# Minibinder interface with a Roseobacteraceae GNAT family protein

The target was a GNAT family protein from Roseobacteraceae.

Target sequence: MHSLNEADKRARLTIGLFGEAHLDRGIGREAICLTLDHAFGDMGLHRVDLRVLSYNQHAIRCYTSCGFVHEGTEREAAWVGGAWHDDWIMGILADEHYERRK

Starting binder sequence: MSEFMKELMELAKQVGEEEFIRRASKKLYKEGEKEIEEMGERNRKIIETLIAIYAKAFYRLLKREIAAAQ

The two are predicted to dock like this:
């Protein structure tokens, strides 16, 4: 019996695993890139995406430097500090990652 | 440098890659434990794999920093 691959071939990174302290240095960026190498290579995923608070410009710049693209806004999706804030959806495709690694 | 990163730096000086990955992965899992434990088993396995790869990347980068300081 040939097993069925994941229909969508994607993964969702959680903010907790890639906290801002990890992203403040080049180490965080490189760690994300190596993780994508594995996700798109050995795991055969087509797409990786994440959610990030829209005001978190440092994190957004870090993800952008890794090749993630802004794909949408979930309006007022997060309750933080007594206020509603937007979440950005950012994603990257396998072929986009491979092109950037050249 | 955060306290988390200081702990990982010290660990990278003391152990090899496999042991670093094992111990760093446990620390990273603990940071996201609430979210991870709420996931289904399939999603949890995917996240556990990504945690290990992330920890491996940290080891390699930290060893490079340690070697450069020698």
């Amino acid at each position: 019996m040939h097993s069925l691959n994941e229909a969508d071939k994607r993964a969702r990174l959680t903010i907790g695993l890639f906290g801002e302290a990890h992203l403040d240095r080049g180490i965080g960026r490189e760690a994300i890139c190596l993780t994508l190498d594995h996700a798109f290579g050995d795991m055969g995923l087509h797409r990786v995406d994440l959610r990030v608070l829209s005001y978190n410009q440092h994190a957004i710049r870090c993800y952008t430097s890794c090749g993630f693209v802004h794909e949408g806004t979930e309006r007022e999706a997060a309750w933080v500090g007594g206020a509603w804030h937007d979440d950005w959806i950012m994603g990257i495709l396998a072929d986009e990652h491979y092109e950037r690694r050249k | 440098m955060s306290e988390f990163m200081k702990e990982l730096m010290e660990l990278a000086k003391q152990v090899g890659e496999e042991e670093f990955i094992r111990r760093a992965s446990k620390k990273l899992y603990k940071e996201g434990e609430k979210e991870i434990e709420e996931m289904g088993e399939r999603n949890r396995k995917i996240i556990e794999t990504l945690i290990a790869i992330y920890a491996k990347a940290f080891y390699r980068l930290l060893k490079r920093e340690i070697a450069a300081a020698q």

All structures and effects described here were predicted computationally, and none was measured in an experiment.

## Binder helix 3 and the N-terminus

The first mutant changed binder Ala57 to Ile and was predicted to destabilize the complex. From helix 3, alanine had rested against target Ala31 and Leu34, whereas the mutant could not be placed reliably. The site may have lacked room for a branched side chain, and the starting design remained the template.

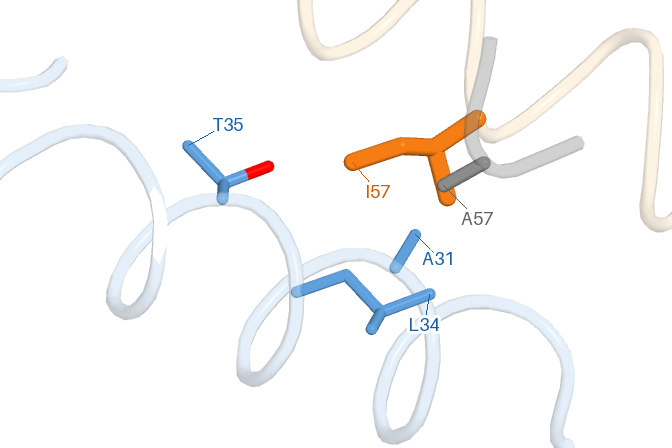
Binder Ala57 to Ile, with the old side chain in gray, the new one in orange, and target Ala31, Leu34 and Thr35 in blue. Only one of the repeated predictions is pictured each time, with dashes for its possible hydrogen bonds; the discussion ignores those that don't recur across predictions.

Swapping Met1 to Gln, at the binder's N-terminus, lowered predicted affinity. Methionine had only grazed target Arg25, too slight a contact to explain why the mutant had no dependable binding mode.

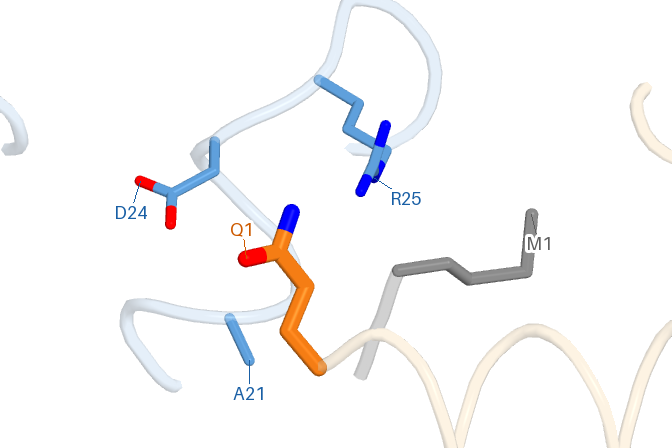
Met1 to Gln, overlaid on the template's pose, near target Ala21, Asp24 and Arg25.

Predicted affinity was also lower with Leu62 to Phe in helix 3. Leucine had lightly brushed target Ile27, and with phenylalanine the binder's placement became uncertain. The rigid ring may have fitted this edge of the interface poorly.

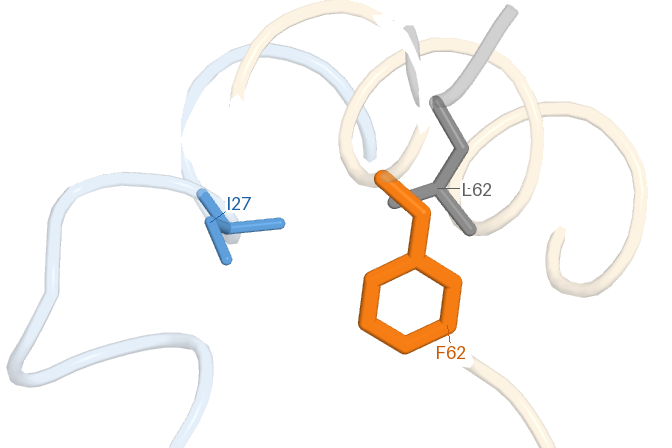
Leu62 to Phe beside target Ile27.

The neighboring swap, Leu61 to Ile, was predicted to stabilize the complex greatly. Isoleucine kept leucine's contacts with target Ile27 and Glu30 and added Ala31, while binder Glu35 gained a contact with target Thr14. Since the two side chains are equal in size, branching nearer the backbone probably matched the target helix better. This mutant became the template.

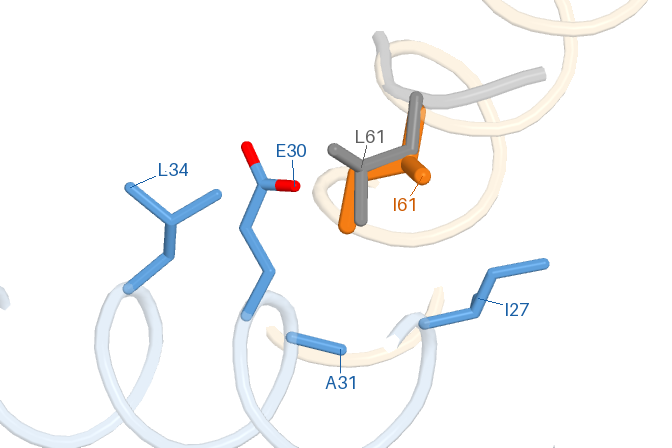
Leu61 to Ile against target Ile27, Glu30, Ala31 and Leu34.

## Around target His38 and Thr14

With Thr49 to Glu, earlier in helix 3, predicted affinity was higher. Threonine had touched only target Met43. Glutamate kept that contact, lay against target His38 and formed a hydrogen bond with it, suggesting that its length brought an acceptor within reach of the imidazole. The swap was carried forward.

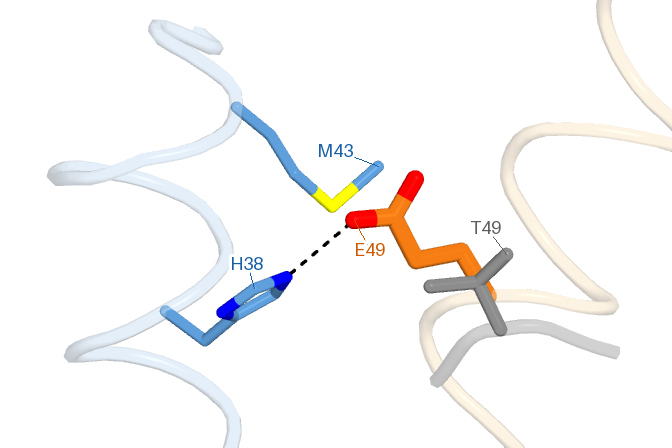
Thr49 to Glu with target His38 and Met43.

Changing Glu35 to Trp in binder helix 2 was predicted to destabilize the complex severely. Both residues lay against target Thr14, so the contacts offered little explanation. A large, mostly nonpolar ring may have suited this target loop less well than a flexible carboxylate.

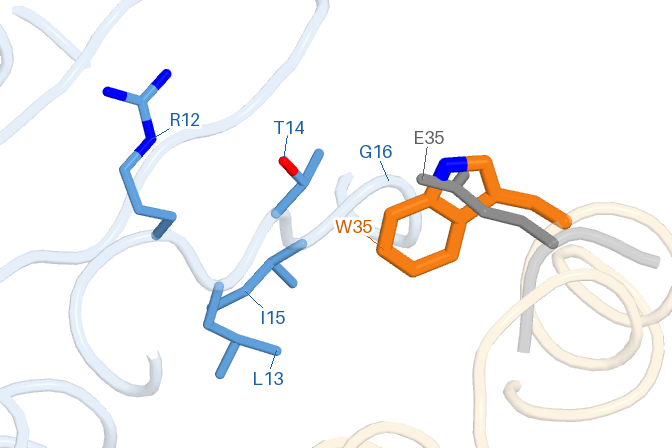
Glu35 to Trp along target Arg12, Leu13, Thr14, Ile15 and Gly16.

## Along binder helices 2 and 3

One mutant combined Asn43 to Asp, Ile53 to Phe, Ala57 to Asn and Phe58 to Tyr, all in helix 3, and its predicted affinity was lower. Position 43 lost target Leu4, while Phe53 stayed on target His38. Asn57 kept alanine's contacts and added a hydrogen bond to target Thr35, and Tyr58 held target Ile27 and Ala31 but lost His22.

Elsewhere, binder Glu31 lost its hydrogen bond to target His22, and binder Leu50 left target Thr35. The new bond apparently did not offset the losses, though no single swap could be blamed.

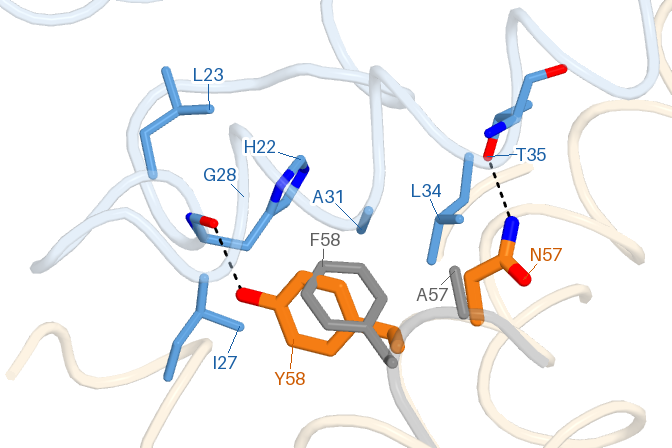
Phe58 to Tyr and Ala57 to Asn near target His22, Ile27, Ala31, Leu34 and Thr35.

Ile61 to Asn gave a much lower predicted affinity. Isoleucine had covered target Ile27, Glu30 and Ala31, and without it no reliable arrangement emerged. A polar amide is costly to bury and probably could not replace that nonpolar packing.

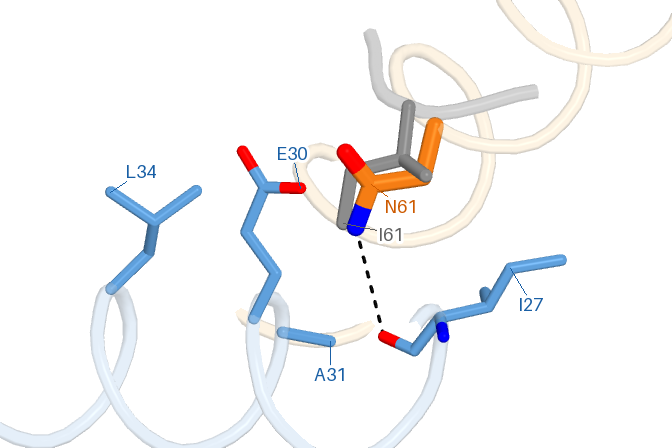
Ile61 to Asn facing target Ile27, Glu30, Ala31 and Leu34.

Near the start of helix 3, Asn43 to Leu was predicted to destabilize the complex strongly. Asparagine had leaned on target Leu4, and the mutant's position on the target was uncertain. That contact alone did not account for so large an effect.

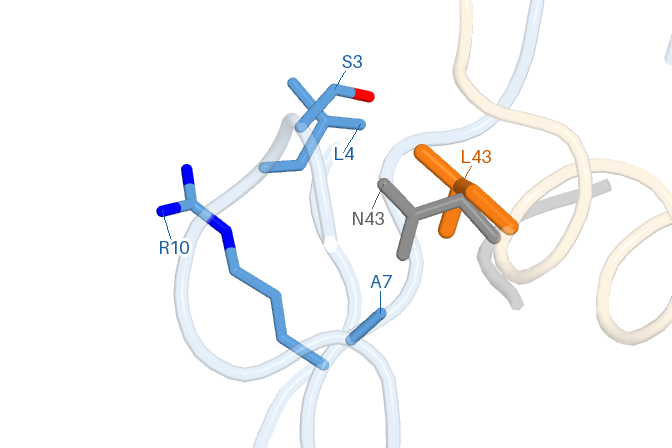
Asn43 to Leu, overlaid on the template's pose, near target Ser3, Leu4, Ala7 and Arg10.

Glu31 to Tyr and Gly32 to Tyr in helix 2, together with Ile46 to Trp and Ile61 to Gln in helix 3, sharply lowered predicted affinity. Tyr31 gave up target Gly16 and His22. Where glycine had skimmed target Thr14, Tyr32 met target Leu17 and hydrogen-bonded to its backbone. Trp46 reached beyond target Met43 to Leu4, Ala11 and Ala39, while Gln61 kept target Ile27 but traded Glu30 and Ala31 for Arg25.

The binder shifted, picking up target His2, Ser3 and Leu34 as its own Ser2 and Phe4 left target Ala21 and His22. The added contacts evidently did not compensate, and the swaps' separate effects remained unresolved.

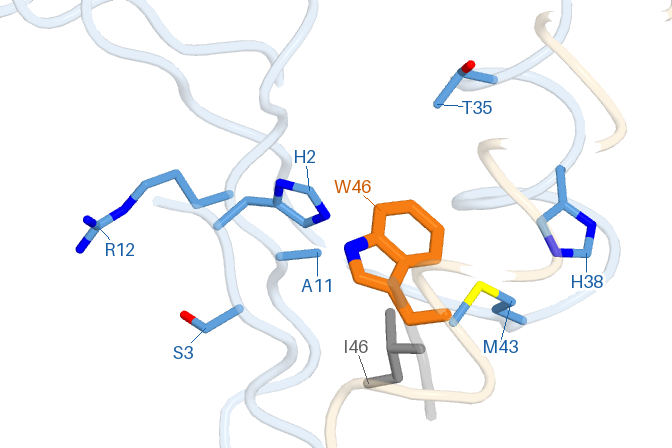
Ile46 to Trp among target His2, Ser3, Ala11, Arg12, Thr35, His38 and Met43.

## Charged side chains on binder helix 3

The Arg64 to Tyr mutant had a far lower predicted affinity than the template. Arginine had formed a salt bridge with target Glu30, whereas neutral tyrosine found no lasting partner. The binder moved, losing the links from its Glu31 to target His22 and from its Glu35 to target Thr14. The charge pair likely helped hold helix 3 in register.

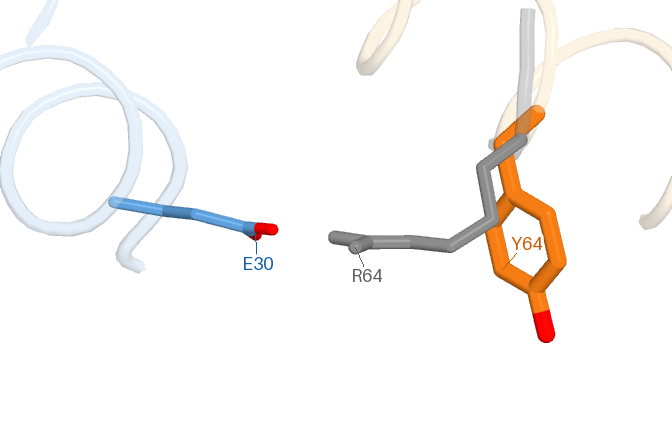
Arg64 to Tyr opposite target Glu30.

Shortening Glu49 to Asp was predicted to destabilize the complex greatly. Aspartate lost target His38 and scarcely reached Met43, while binder Glu31 and Tyr54 lost their links to target His22 and Ile32, respectively. With the charge unchanged, reach appeared to be what mattered.

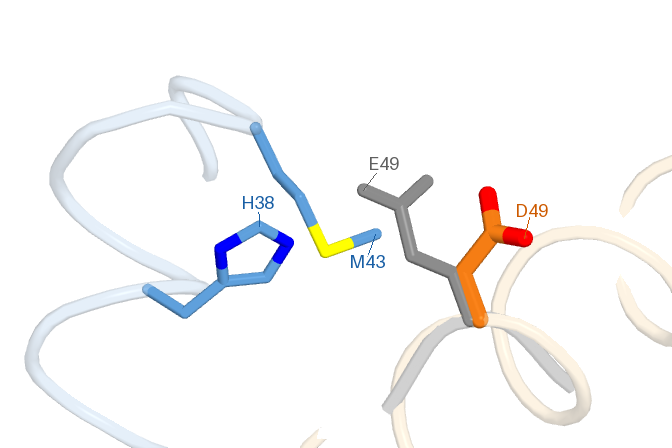
Glu49 to Asp with target His38 and Met43.

## Binder helix 1 and the surrounding rim

In helix 1, Met5 to Trp made predicted affinity much lower. Tryptophan still touched target Ile27, but binder Phe58 lost target Ala31 and binder Glu31 lost its bond to target His22. The bulky indole may have disturbed the nearby packing.

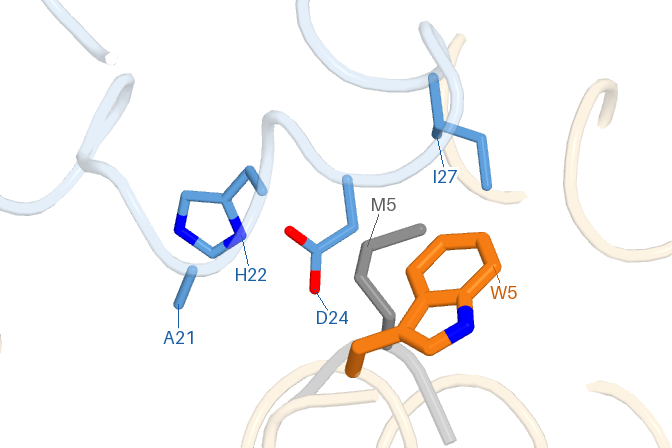
Met5 to Trp near target Ala21, His22, Asp24 and Ile27.

A mutant carrying Met5 to Leu, Glu31 to Leu, Gly40 to Asp and Ile53 to Ala was predicted to stabilize the complex. Leu5 kept target Ile27 and added Asp24, while Leu31 only grazed target Ile15 and Gly16. In a binder loop, position 40 exchanged a faint contact with target Ser3 for one with Asn5. Ala53 still met target His38, and binder Tyr54 replaced Leu50 against target Thr35.

No swap could be credited alone, and all four entered the template. The hydrogen bond to target His22 vanished along with binder Glu31, so it was apparently dispensable in this combination.

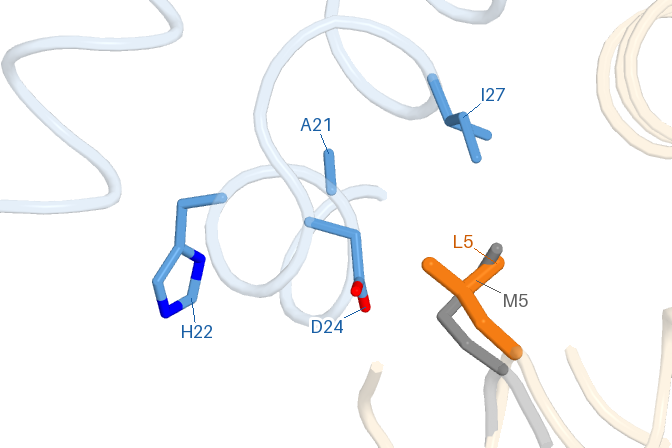
Met5 to Leu near target Ala21, His22, Asp24 and Ile27.

## The helix 3 face around binder Tyr54

Combining Asn43 to Asp, Tyr54 to Gln, Phe58 to Tyr and Ile61 to Leu lowered predicted affinity. The binder adopted a different orientation, with Gln54 only brushing target Ile15 and Gly16 where tyrosine had covered Phe18, Ala31, Ile32 and Thr35. Position 58 moved from target Ile27 and Ala31 to Thr14, position 61 lost its hold, and position 43 had no steady contact before or after. Together the swaps probably eroded the nonpolar face that oriented the binder.

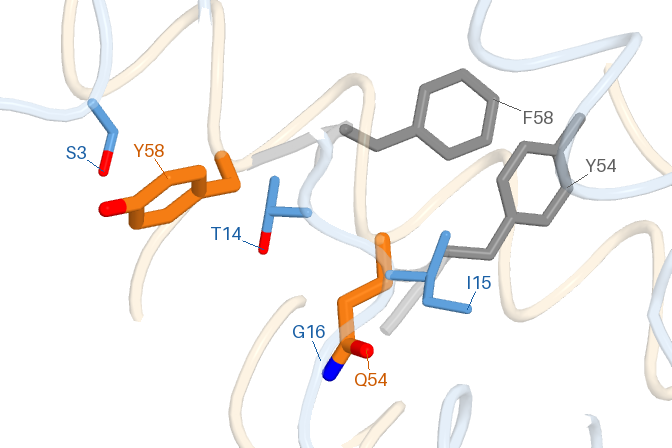
Tyr54 to Gln and Phe58 to Tyr, with the template overlaid on the new pose, near target Ser3, Thr14, Ile15 and Gly16.

Asn43 to Asp, Glu49 to Gly, Tyr54 to Leu and Ile61 to Leu were jointly predicted to destabilize the complex severely. No trustworthy placement emerged. Glycine removed the side chain that had bonded to target His38, and the leucines altered the surface that had fitted target Phe18 and the helix around Ala31. Any of these changes could have contributed, and the template was retained.

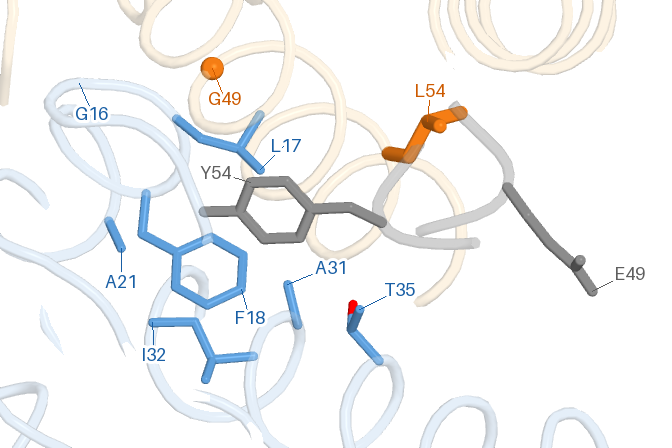
Tyr54 to Leu and Glu49 to Gly, overlaid on the template's pose, with target Leu17, Phe18, Ala31, Ile32 and Thr35.

## The whole interface

The best design carried Met5 to Leu, Glu31 to Leu, Gly40 to Asp, Thr49 to Glu, Ile53 to Ala and Leu61 to Ile. Its predicted affinity was far higher than the starting binder's, and its interface was modelled with confidence.

Final binder sequence: MSEFLKELMELAKQVGEEEFIRRASKKLYKLGEKEIEEMDERNRKIIEELIAAYAKAFYRILKREIAAAQ

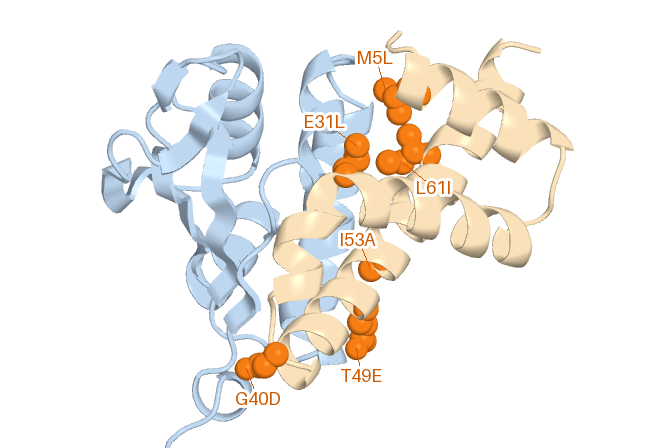
The final complex, with the target in pale blue, the binder in pale orange and side chains that differ from the start as orange spheres.

The predictions favored a largely nonpolar face on binder helix 3, laid along the target from Ile27 to Met43. It carried isoleucine at 61, a small alanine at 57 and aromatic rings at 54 and 58, although those rings were only changed alongside other swaps. Binder Ile46 and Leu50 extended this face to target Met43.

Polar partners flanked that core: a glutamate at binder position 49, long enough to reach target His38, and an arginine at 64 for target Glu30. Glutamate was also preferred at binder position 35, where in the final model it bonded to the backbone of target Ile15 and formed a salt bridge with target Arg51. A medium-sized nonpolar residue at binder position 5 suited target Ile27.

On the binder, the predictions disfavored tryptophan at 5 or 35, extra bulk at 57 or 62, a polar residue at 61, a shorter side chain at 49 and tyrosine at 64. They also disfavored glutamine at 1 and leucine at 43, for reasons the contacts left unclear.